Side-chain changes in an antibody Fv modelled against Cmr5

The surface covered by the binder comprises the target's N-terminal tail, the helix that follows it, a short loop at the far end of that helix, and part of another helix from later in the chain. The target is the bacterial CRISPR type III-B/RAMP module-associated protein Cmr5, and the binder is a 226-residue antibody Fv. All structures and binding effects described here are computed, and none has been measured.

Target sequence: MPTTSLDQQRAAYAWQCVQGCSGDYTNLAKAAPALIMNNGLMQALAFYQSKSKPHHLALNKHLREWLKTRFPKQFAGGNYAEVMQGLFGCEDPHFYPQATDETLALLRWIRQFAAANS

Starting design: VH: QVQLKQSGPGLVQPGGSLSITCTVSGFSLTDYHVHWVRQSPGKGLEWLGVIYATGSTNYNTPFTSRLSINKDNSKSQVFFKMNSLQSNDTAIYYCARDSPFILIDRQYWGQGTLVTVSA VL: DIQMTQSPVILSVSPGERVSFSCRASQSVMFFVHWYQQRTNGSPRLLIKYASTLESGIPSRFSGSGSGTDFTLSINSVESEDIADYYCQQVLSQPQTFGAGTKLELK

Predicted structure:
Amino acid sequence: MPTTSLDQQRAAYAWQCVQGCSGDYTNLAKAAPALIMNNGLMQALAFYQSKSKPHHLALNKHLREWLKTRFPKQFAGGNYAEVMQGLFGCEDPHFYPQATDETLALLRWIRQFAAANS
Amino acid sequence: QVQLKQSGPGLVQPGGSLSITCTVSGFSLTDYHVHWVRQSPGKGLEWLGVIYATGSTNYNTPFTSRLSINKDNSKSQVFFKMNSLQSNDTAIYYCARDSPFILIDRQYWGQGTLVTVSA
Amino acid sequence: DIQMTQSPVILSVSPGERVSFSCRASQSVMFFVHWYQQRTNGSPRLLIKYASTLESGIPSRFSGSGSGTDFTLSINSVESEDIADYYCQQVLSQPQTFGAGTKLELK
Repeated sequence: MPTTSLDQQRAAYAWQCVQGCSGDYTNLAKAAPALIMNNGLMQALAFYQSKSKPHHLALNKHLREWLKTRFPKQFAGGNYAEVMQGLFGCEDPHFYPQATDETLALLRWIRQFAAANS
Repeated sequence: QVQLKQSGPGLVQPGGSLSITCTVSGFSLTDYHVHWVRQSPGKGLEWLGVIYATGSTNYNTPFTSRLSINKDNSKSQVFFKMNSLQSNDTAIYYCARDSPFILIDRQYWGQGTLVTVSA
Repeated sequence: DIQMTQSPVILSVSPGERVSFSCRASQSVMFFVHWYQQRTNGSPRLLIKYASTLESGIPSRFSGSGSGTDFTLSINSVESEDIADYYCQQVLSQPQTFGAGTKLELK
């Protein structure tokens, strides 16, 4: 029998992330892909960290923990400093585009599920 | 080491109230959801509700009028309170940590709290 | 609410045999099914999450399969420690719901 696909794993994780989420989180998640595409993944994470409101920190954490789970060798851990250091410190030119694409793929699920629950 | 420890068993008179404290260690309540499930001979395993990492809740419909779940993140405690118990509420009540991180996390359950409702 | 129907009620097998547990949902739950083992006097123990993902620390003789409405838990070579009740749970829709269980016993 087939195992759970990567996209199914994204969906299961996203479903858990959005449980109990606020309308502010939902609105932030809706805007996140554009922020990433226009400003880059690292700038988006830095922005959410700097805002420090609960929904910014929650979305930031949801993205970071997925990245650590997906790319465990690239990050020392899942906290903000560890993920940022992994993103700016990696010399493999394929990694940063992969991390960005992975984040956008996760956000497709987060956006749909957050809208459905709010 | 992740643990969920529940307060001890209860004998409740019909119409009375039930309070269970689930004290957690090894993880933060700001990161994980905590579910409540009971097990009875008549209805088997029954999901009662959840308190999310955010602090919001959702309750199974038959319990919405008499169930309250709250938490104190700084004390690592989840509080389960149910009112108006009747004999068919006799069950073992569990708290459980949900596993939101499919690749790296385990689910953990409390040891259970036996609650007997009798006249 | 989504009903989860388990069959059979009791499975009797000899040690070393392969056994399968069936769980059917009243409507599609995609892959959002968990399987639990419960030994006498014990709490439920998660074996399989999201239909087919083995929980950490669970022996590889356990496996899960299915999607949509039909789900299967399998033990490829039953051991005496596997004597327990087994439950499926759907976790897509709240209220989450459990099957009534299947008892595994040795002949």

Numbering runs sequentially along each chain and follows no antibody scheme. Binder residues are marked VH or VL, and unmarked residues belong to the target. Each mutant is made from, and compared with, the working design, meaning the best one up to that point.

(1) VH P100Y with VH F101L makes predicted binding much stronger. Both positions lie in CDR-H3. VH Pro100 rests against Gln16, whereas the tyrosine spreads across Tyr13, Gln16 and Cys17 and hydrogen-bonds to the Gln16 backbone. VH Phe101 contacts Tyr13 and Glu65; the leucine keeps Tyr13 and meets Trp66 and Thr69 in place of the glutamate. A broad ring along the first helix and an aliphatic group among aromatic neighbors plausibly bury more nonpolar surface, although this mutant cannot divide the credit between them. Both changes enter the working design.

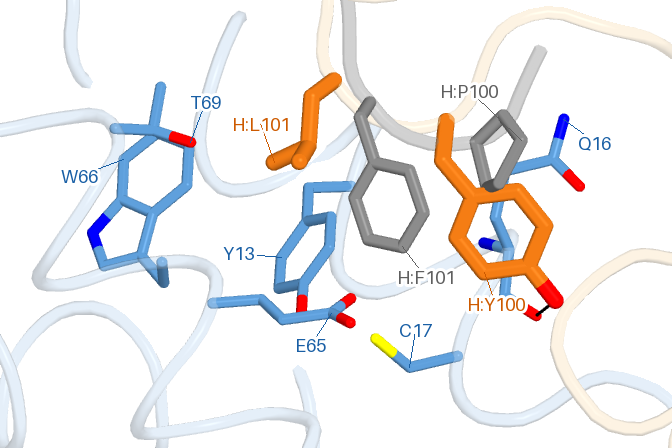
VH P100Y and VH F101L near Tyr13, Gln16, Cys17, Glu65, Trp66 and Thr69, with old side chains in gray, new ones in orange and target residues in blue. The close-ups each come from a single predicted structure, whose polar contacts are dashed; some don't hold up in repeat predictions, and the text doesn't count them.

(2) VH T54L with VH D98R is far less likely to bind, by the model. In the working design, VH Thr54 of CDR-H2 lies against Gly20 and hydrogen-bonds to its backbone, while VH Asp98 of CDR-H3 only grazes Gln16. Leucine has no hydroxyl, and arginine reverses the charge while adding length. The mutant cannot be placed reliably on the target, so its contacts are unknown and either change could be responsible. Neither is kept.

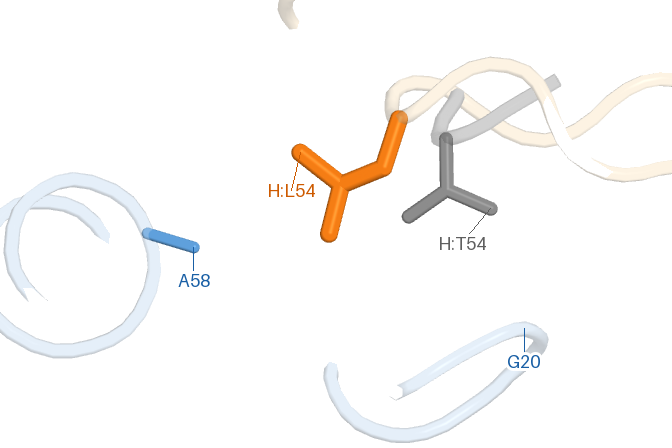
VH T54L, shown with Gly20 and Ala58 of the target.

(3) VH Y52L with VL Y50W underperforms badly in silico. VH Tyr52 of CDR-H2 covers Gln19 and Gly20, and VL Tyr50 of CDR-L2 sits over Ala12. Leucine gives up a flat ring that may suit the exposed backbone at a glycine, and tryptophan alters the size and shape of the ring facing the helix. These are only possibilities, because no dependable binding mode emerges. Both tyrosines stay.

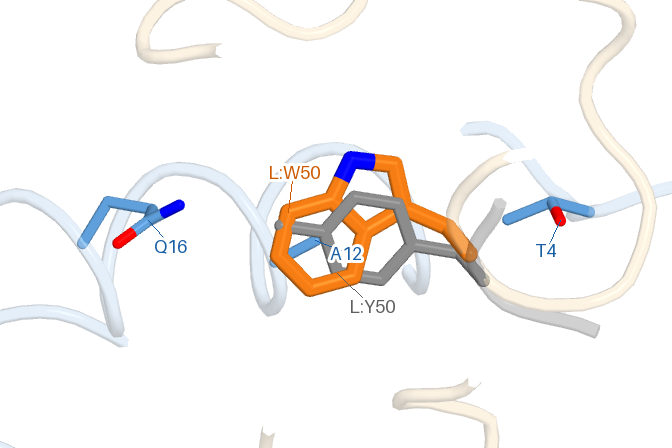
VL Y50W beside Thr4, Ala12 and Gln16.

(4) VH T54S with VL F31H is expected to hurt severely. VL Phe31 of CDR-L1 spans Thr4, Gln8, Ala11 and Ala12, a patch rich in methyl groups that probably suits phenylalanine better than the more polar histidine. Serine retains the hydroxyl of VH Thr54, the partner of Gly20, but lacks its methyl group. The position of the Fv is again uncertain, and the two effects cannot be separated. The mutant is set aside.

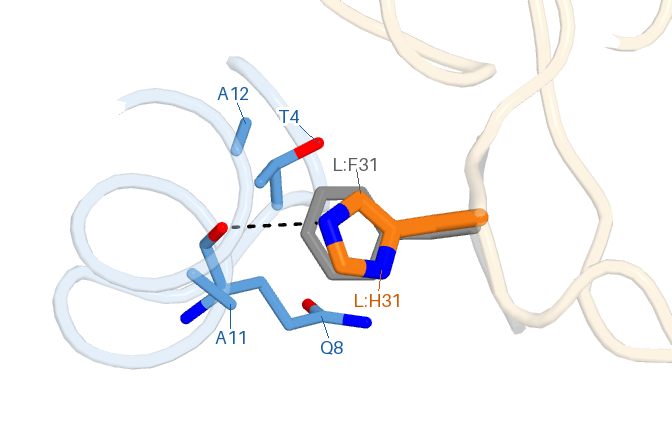
VL F31H with the target's Thr4, Gln8, Ala11 and Ala12.

(5) VL T53V leaves predicted binding essentially unchanged. VL Thr53 of CDR-L2 hydrogen-bonds to Thr4 in the tail, while valine, similar in shape but without a hydroxyl, makes no persistent target contact. The bond therefore seems to contribute little, perhaps because water can replace it at this edge of the site. With nothing gained, the working design retains threonine.

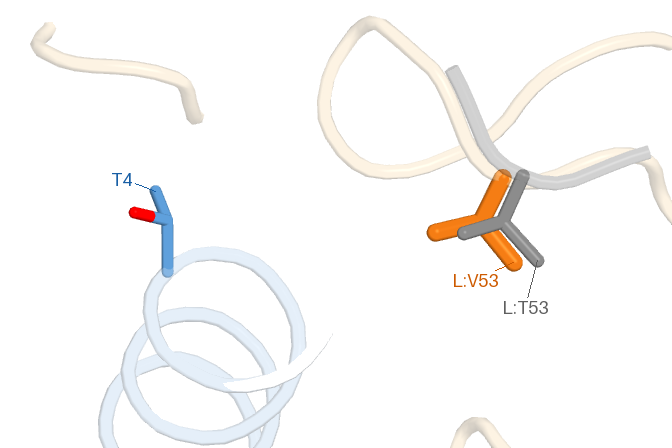
VL T53V next to Thr4.

(6) VL Q96R is predicted to stabilize the complex. VL Gln96 of CDR-L3 has no lasting contact with the target, and the longer arginine just reaches Gln16. Elsewhere, VH Thr54 gains contact with Cys21, and the backbone of VL Val91 loses a hydrogen bond to Trp15. Arginine offers hydrogen-bond donors that could suit a glutamine, but so light a contact does not fully explain the improvement. The change is carried forward.

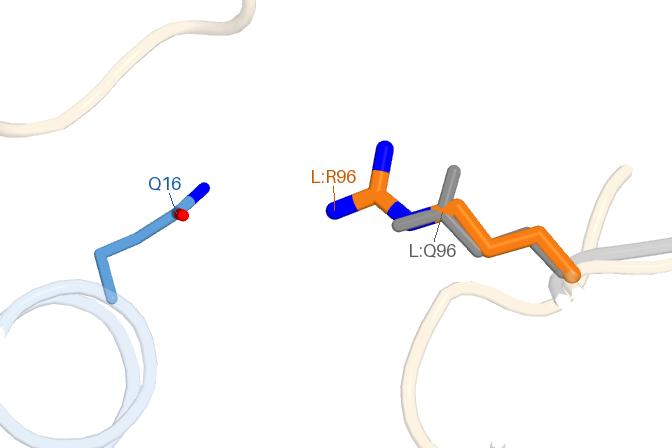
VL Q96R and the target's Gln16.

(7) With VH I102M and VL Y50G, predicted binding is much weaker. VH Ile102 of CDR-H3 fits against Gln9 and Ala12, and VL Tyr50 now both covers Ala12 and hydrogen-bonds to Gln16. Glycine removes that side chain entirely, while methionine replaces a compact, branched group with a flexible one. Disturbing two neighbors of Ala12 at once may loosen the hold on the helix, but the model yields no trustworthy arrangement in which to check this. Both changes are dropped.

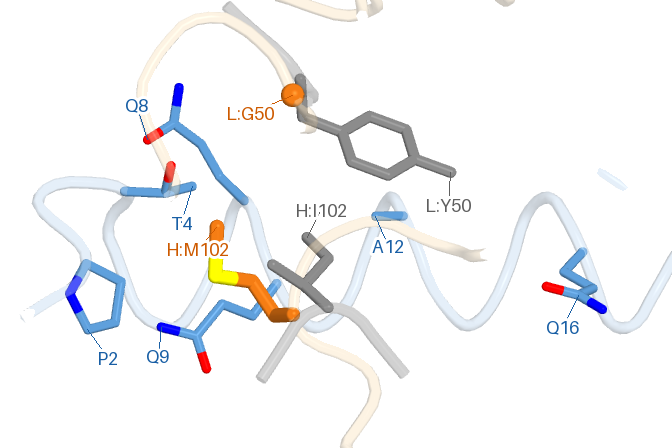
VH I102M and VL Y50G alongside Pro2, Thr4, Gln8, Gln9, Ala12 and Gln16.

(8) VH S99L with VL Y50R is predicted to destabilize the complex greatly. The backbone of VH Ser99, in CDR-H3, hydrogen-bonds to Gln16, which the leucine merely brushes. Arginine at VL 50 still lies on Ala12 but lacks the tyrosine's bond to Gln16. The Fv also shifts, so that VH His33 loses its bond to the Gln16 backbone and VH Thr54 its packing against Gly20 and Cys21. The loss of several partners of Gln16 may account for the decline, though it cannot be assigned to one change. The working design stands.

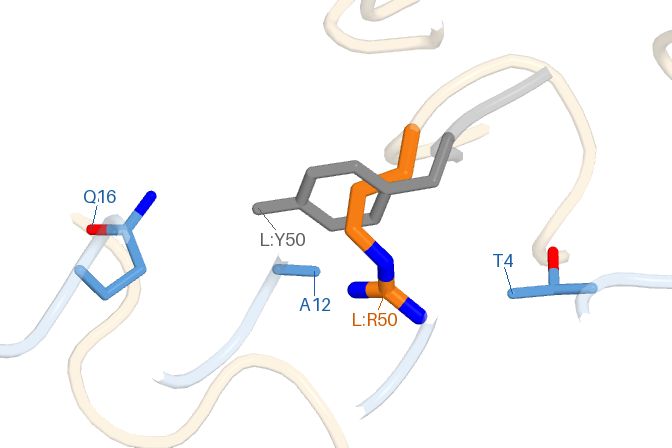
VL Y50R in the vicinity of Thr4, Ala12 and Gln16.

(9) VH L101I with VL S52D falls far short of the working design in silico. Isoleucine keeps the contacts of VH Leu101 with Tyr13 and Thr69 but misses Trp66. VL Ser52 of CDR-L2 touches Thr3 and hydrogen-bonds to both the backbone and side chain of Thr4; aspartate touches both threonines but bonds only to Thr3. VL Phe31 gains contact with Ala12 and VL Val91 recovers its bond to Trp15, yet CDR-H2 loosens, with VH Thr54 losing its packing on the loop and VH Ser56 its bond to Gly20. Altered branching at VH 101 or a new charge beside the tail could each disturb the fit. Neither change is retained.

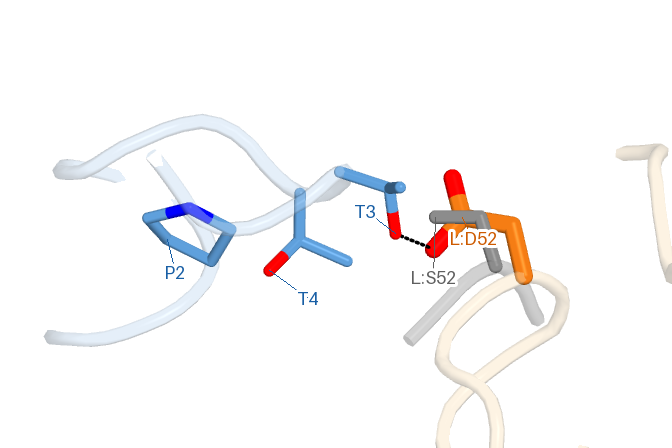
VL S52D with Pro2, Thr3 and Thr4 of the target.

(10) VH A53D is expected to help. VH Ala53 of CDR-H2 makes no consistent target contact, and aspartate comes lightly against Gln19. Meanwhile VH Thr54 loses contact with Cys21, and VL Tyr50 loses its bond to Gln16. A carboxylate is a reasonable neighbor for a glutamine amide, but the contacts give no clear reason for the gain. VH Asp53 joins the working design.

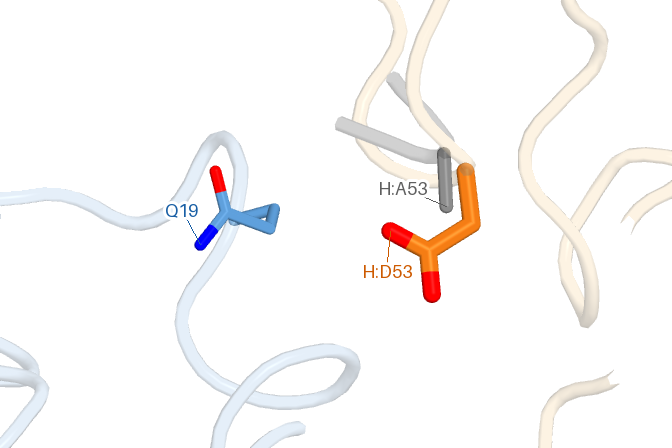
VH A53D beside Gln19.

(11) VL L92N makes the Fv much less likely to bind, by the model. VL Leu92 of CDR-L3 lies against Trp15 and hydrogen-bonds to it through its backbone. Asparagine, though similar in size, only skims the tryptophan and loses that bond. A backbone bond from VL Val91 to Trp15 appears but does not compensate. This single change suggests that the indole ring needs a nonpolar partner here, and leucine is kept.

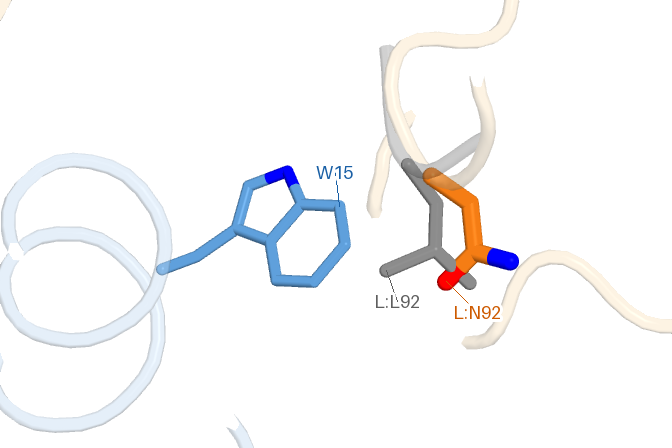
VL L92N at the target's Trp15.

(12) For VH Y100I, predicted binding is far weaker. Isoleucine preserves the contacts with Tyr13 and Gln16, but it neither reaches Cys17 nor hydrogen-bonds to the Gln16 backbone as the tyrosine does. The VL Val91 bond to Trp15 again appears, with no evident benefit. Hydrophobicity alone thus seems insufficient at VH 100, where the length, flat ring and hydroxyl of tyrosine may all matter. The tyrosine remains.

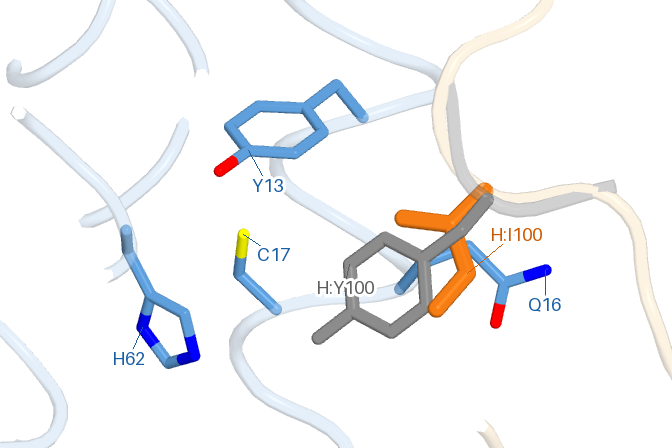
VH Y100I among Tyr13, Gln16, Cys17 and His62.

(13) VH Y100N with VL T53N is expected to hurt greatly. Asparagine at VH 100 makes only glancing contact with Tyr13, Gln16 and Lys61, and asparagine at VL 53 trades the hydrogen bond to Thr4 for faint contact with Pro2 and Thr4. Hydrogen bonds also vanish between the VH Thr30 backbone and Lys61, VH Ser56 and Gly20, and VH Asp98 and Gln16, while VL Phe31 gains contact with Ala12 and VL Tyr50 a bond to Gln16. Given mutants 5 and 12, removal of the tyrosine is the likelier cause, although the VL change may contribute. Both are discarded.

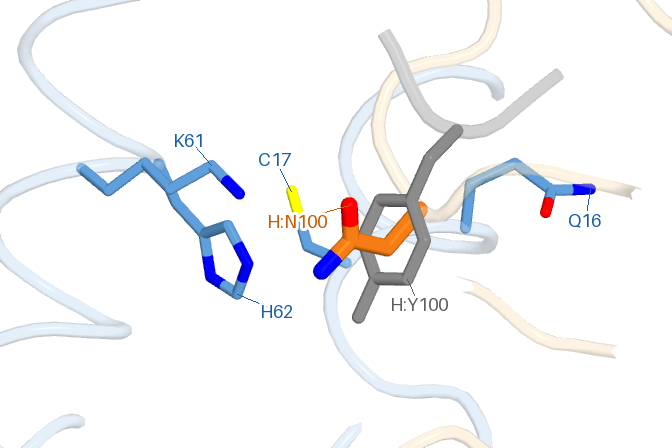
VH Y100N with Gln16, Cys17, Lys61 and His62, the old binder being superimposed on the new pose.

(14) VH L101F, which restores the starting residue, underperforms in silico. In the current working design the leucine contacts Tyr13 and Thr69; phenylalanine keeps both and adds Glu65. The VL Val91 bond to Trp15 returns, but VH Asp31 now lies close to Glu65, pairing two negative charges. The larger ring may seat the Fv less favorably against this helix. The result supports a contribution from leucine to the gain in mutant 1, and the leucine stays.

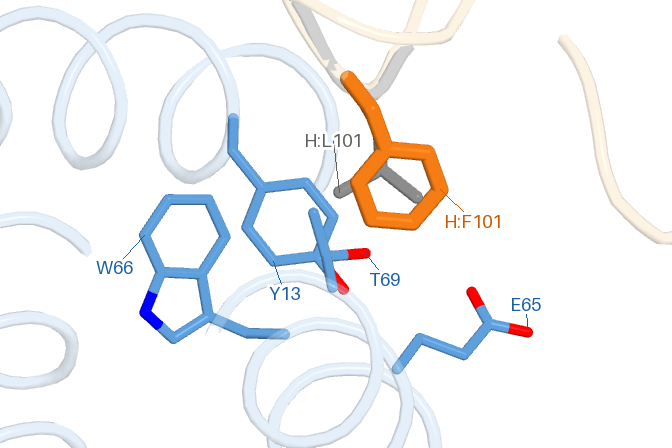
VH L101F facing Tyr13, Glu65, Trp66 and Thr69.

(15) VH S99I with VL V91I gives stronger predicted binding. VH Ile99 keeps the serine's backbone hydrogen bond to Gln16, and VL Ile91 of CDR-L3, like the valine, makes only marginal contact with Trp15. The new interaction lies elsewhere, as VL Arg96 now hydrogen-bonds to Gln16. The larger side chains may act indirectly by bracing the CDR loops, although neither is tested alone. Both are adopted.

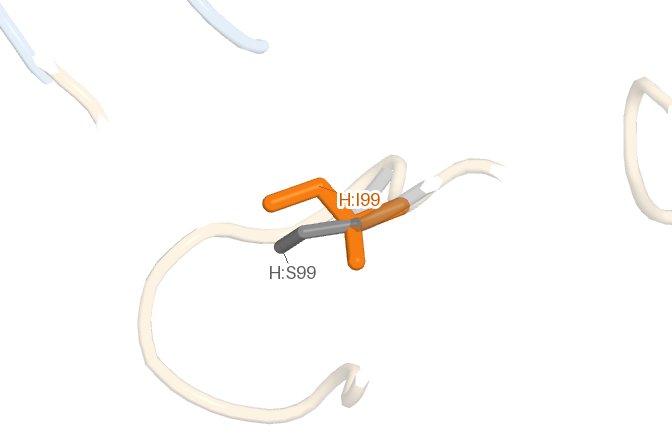
VH S99I, with no target residue near enough to be drawn.

Mutant 15 is the best design overall. It carries VH A53D, S99I, P100Y and F101L together with VL V91I and Q96R. Its predicted binding is much stronger than that of the starting design, and its interface is modelled with confidence.

Final design: VH: QVQLKQSGPGLVQPGGSLSITCTVSGFSLTDYHVHWVRQSPGKGLEWLGVIYDTGSTNYNTPFTSRLSINKDNSKSQVFFKMNSLQSNDTAIYYCARDIYLILIDRQYWGQGTLVTVSA VL: DIQMTQSPVILSVSPGERVSFSCRASQSVMFFVHWYQQRTNGSPRLLIKYASTLESGIPSRFSGSGSGTDFTLSINSVESEDIADYYCQQILSQPRTFGAGTKLELK

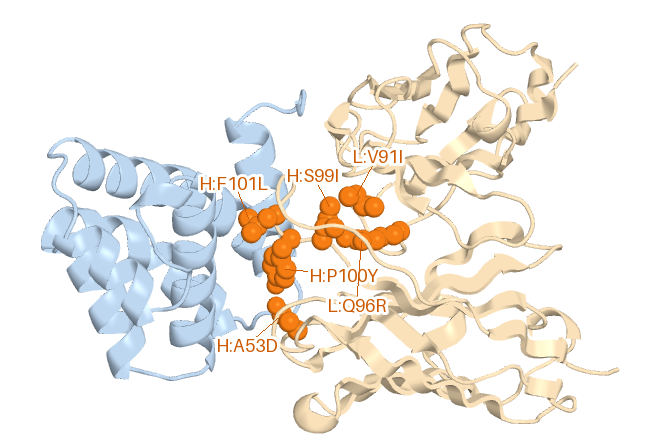
The whole final complex, with the target in pale blue, the binder in pale orange and side chains that differ from the start as orange spheres.

On this target, the predictions favor nonpolar cover along the first helix, combined with polar partners for Gln16. Single changes give the firmest guidance: tyrosine at VH 100 across Tyr13, Gln16 and Cys17; leucine in preference to phenylalanine at VH 101, near Tyr13, Trp66 and Thr69; and leucine at VL 92 against Trp15. Gln16 is ringed by hydrogen bonds from VH His33, VH Asp98, the VH Ile99 backbone and VL Arg96. That arginine and the aspartate at VH 53 each improve predicted binding despite making little direct contact when introduced.

Paired changes argue more tentatively for keeping VL Phe31, VL Tyr50 and VH Ile102 over the stretch from Gln8 to Ala12, VH Tyr52 and VH Thr54 at the Gly20 loop, and VL Ser52 at the tail. The salt bridge from VH Asp31 to Lys61 is present in both the starting and final designs but is never tested, and the hydroxyl at VL 53 appears dispensable. The predictions disfavor replacing VH Tyr100 with a smaller side chain, putting a polar residue at VL 92, and bringing an acidic group close to Glu65. They also caution against judging a mutant by one added hydrogen bond, since the VL Val91 bond to Trp15 recurs in several mutants with weaker predicted binding.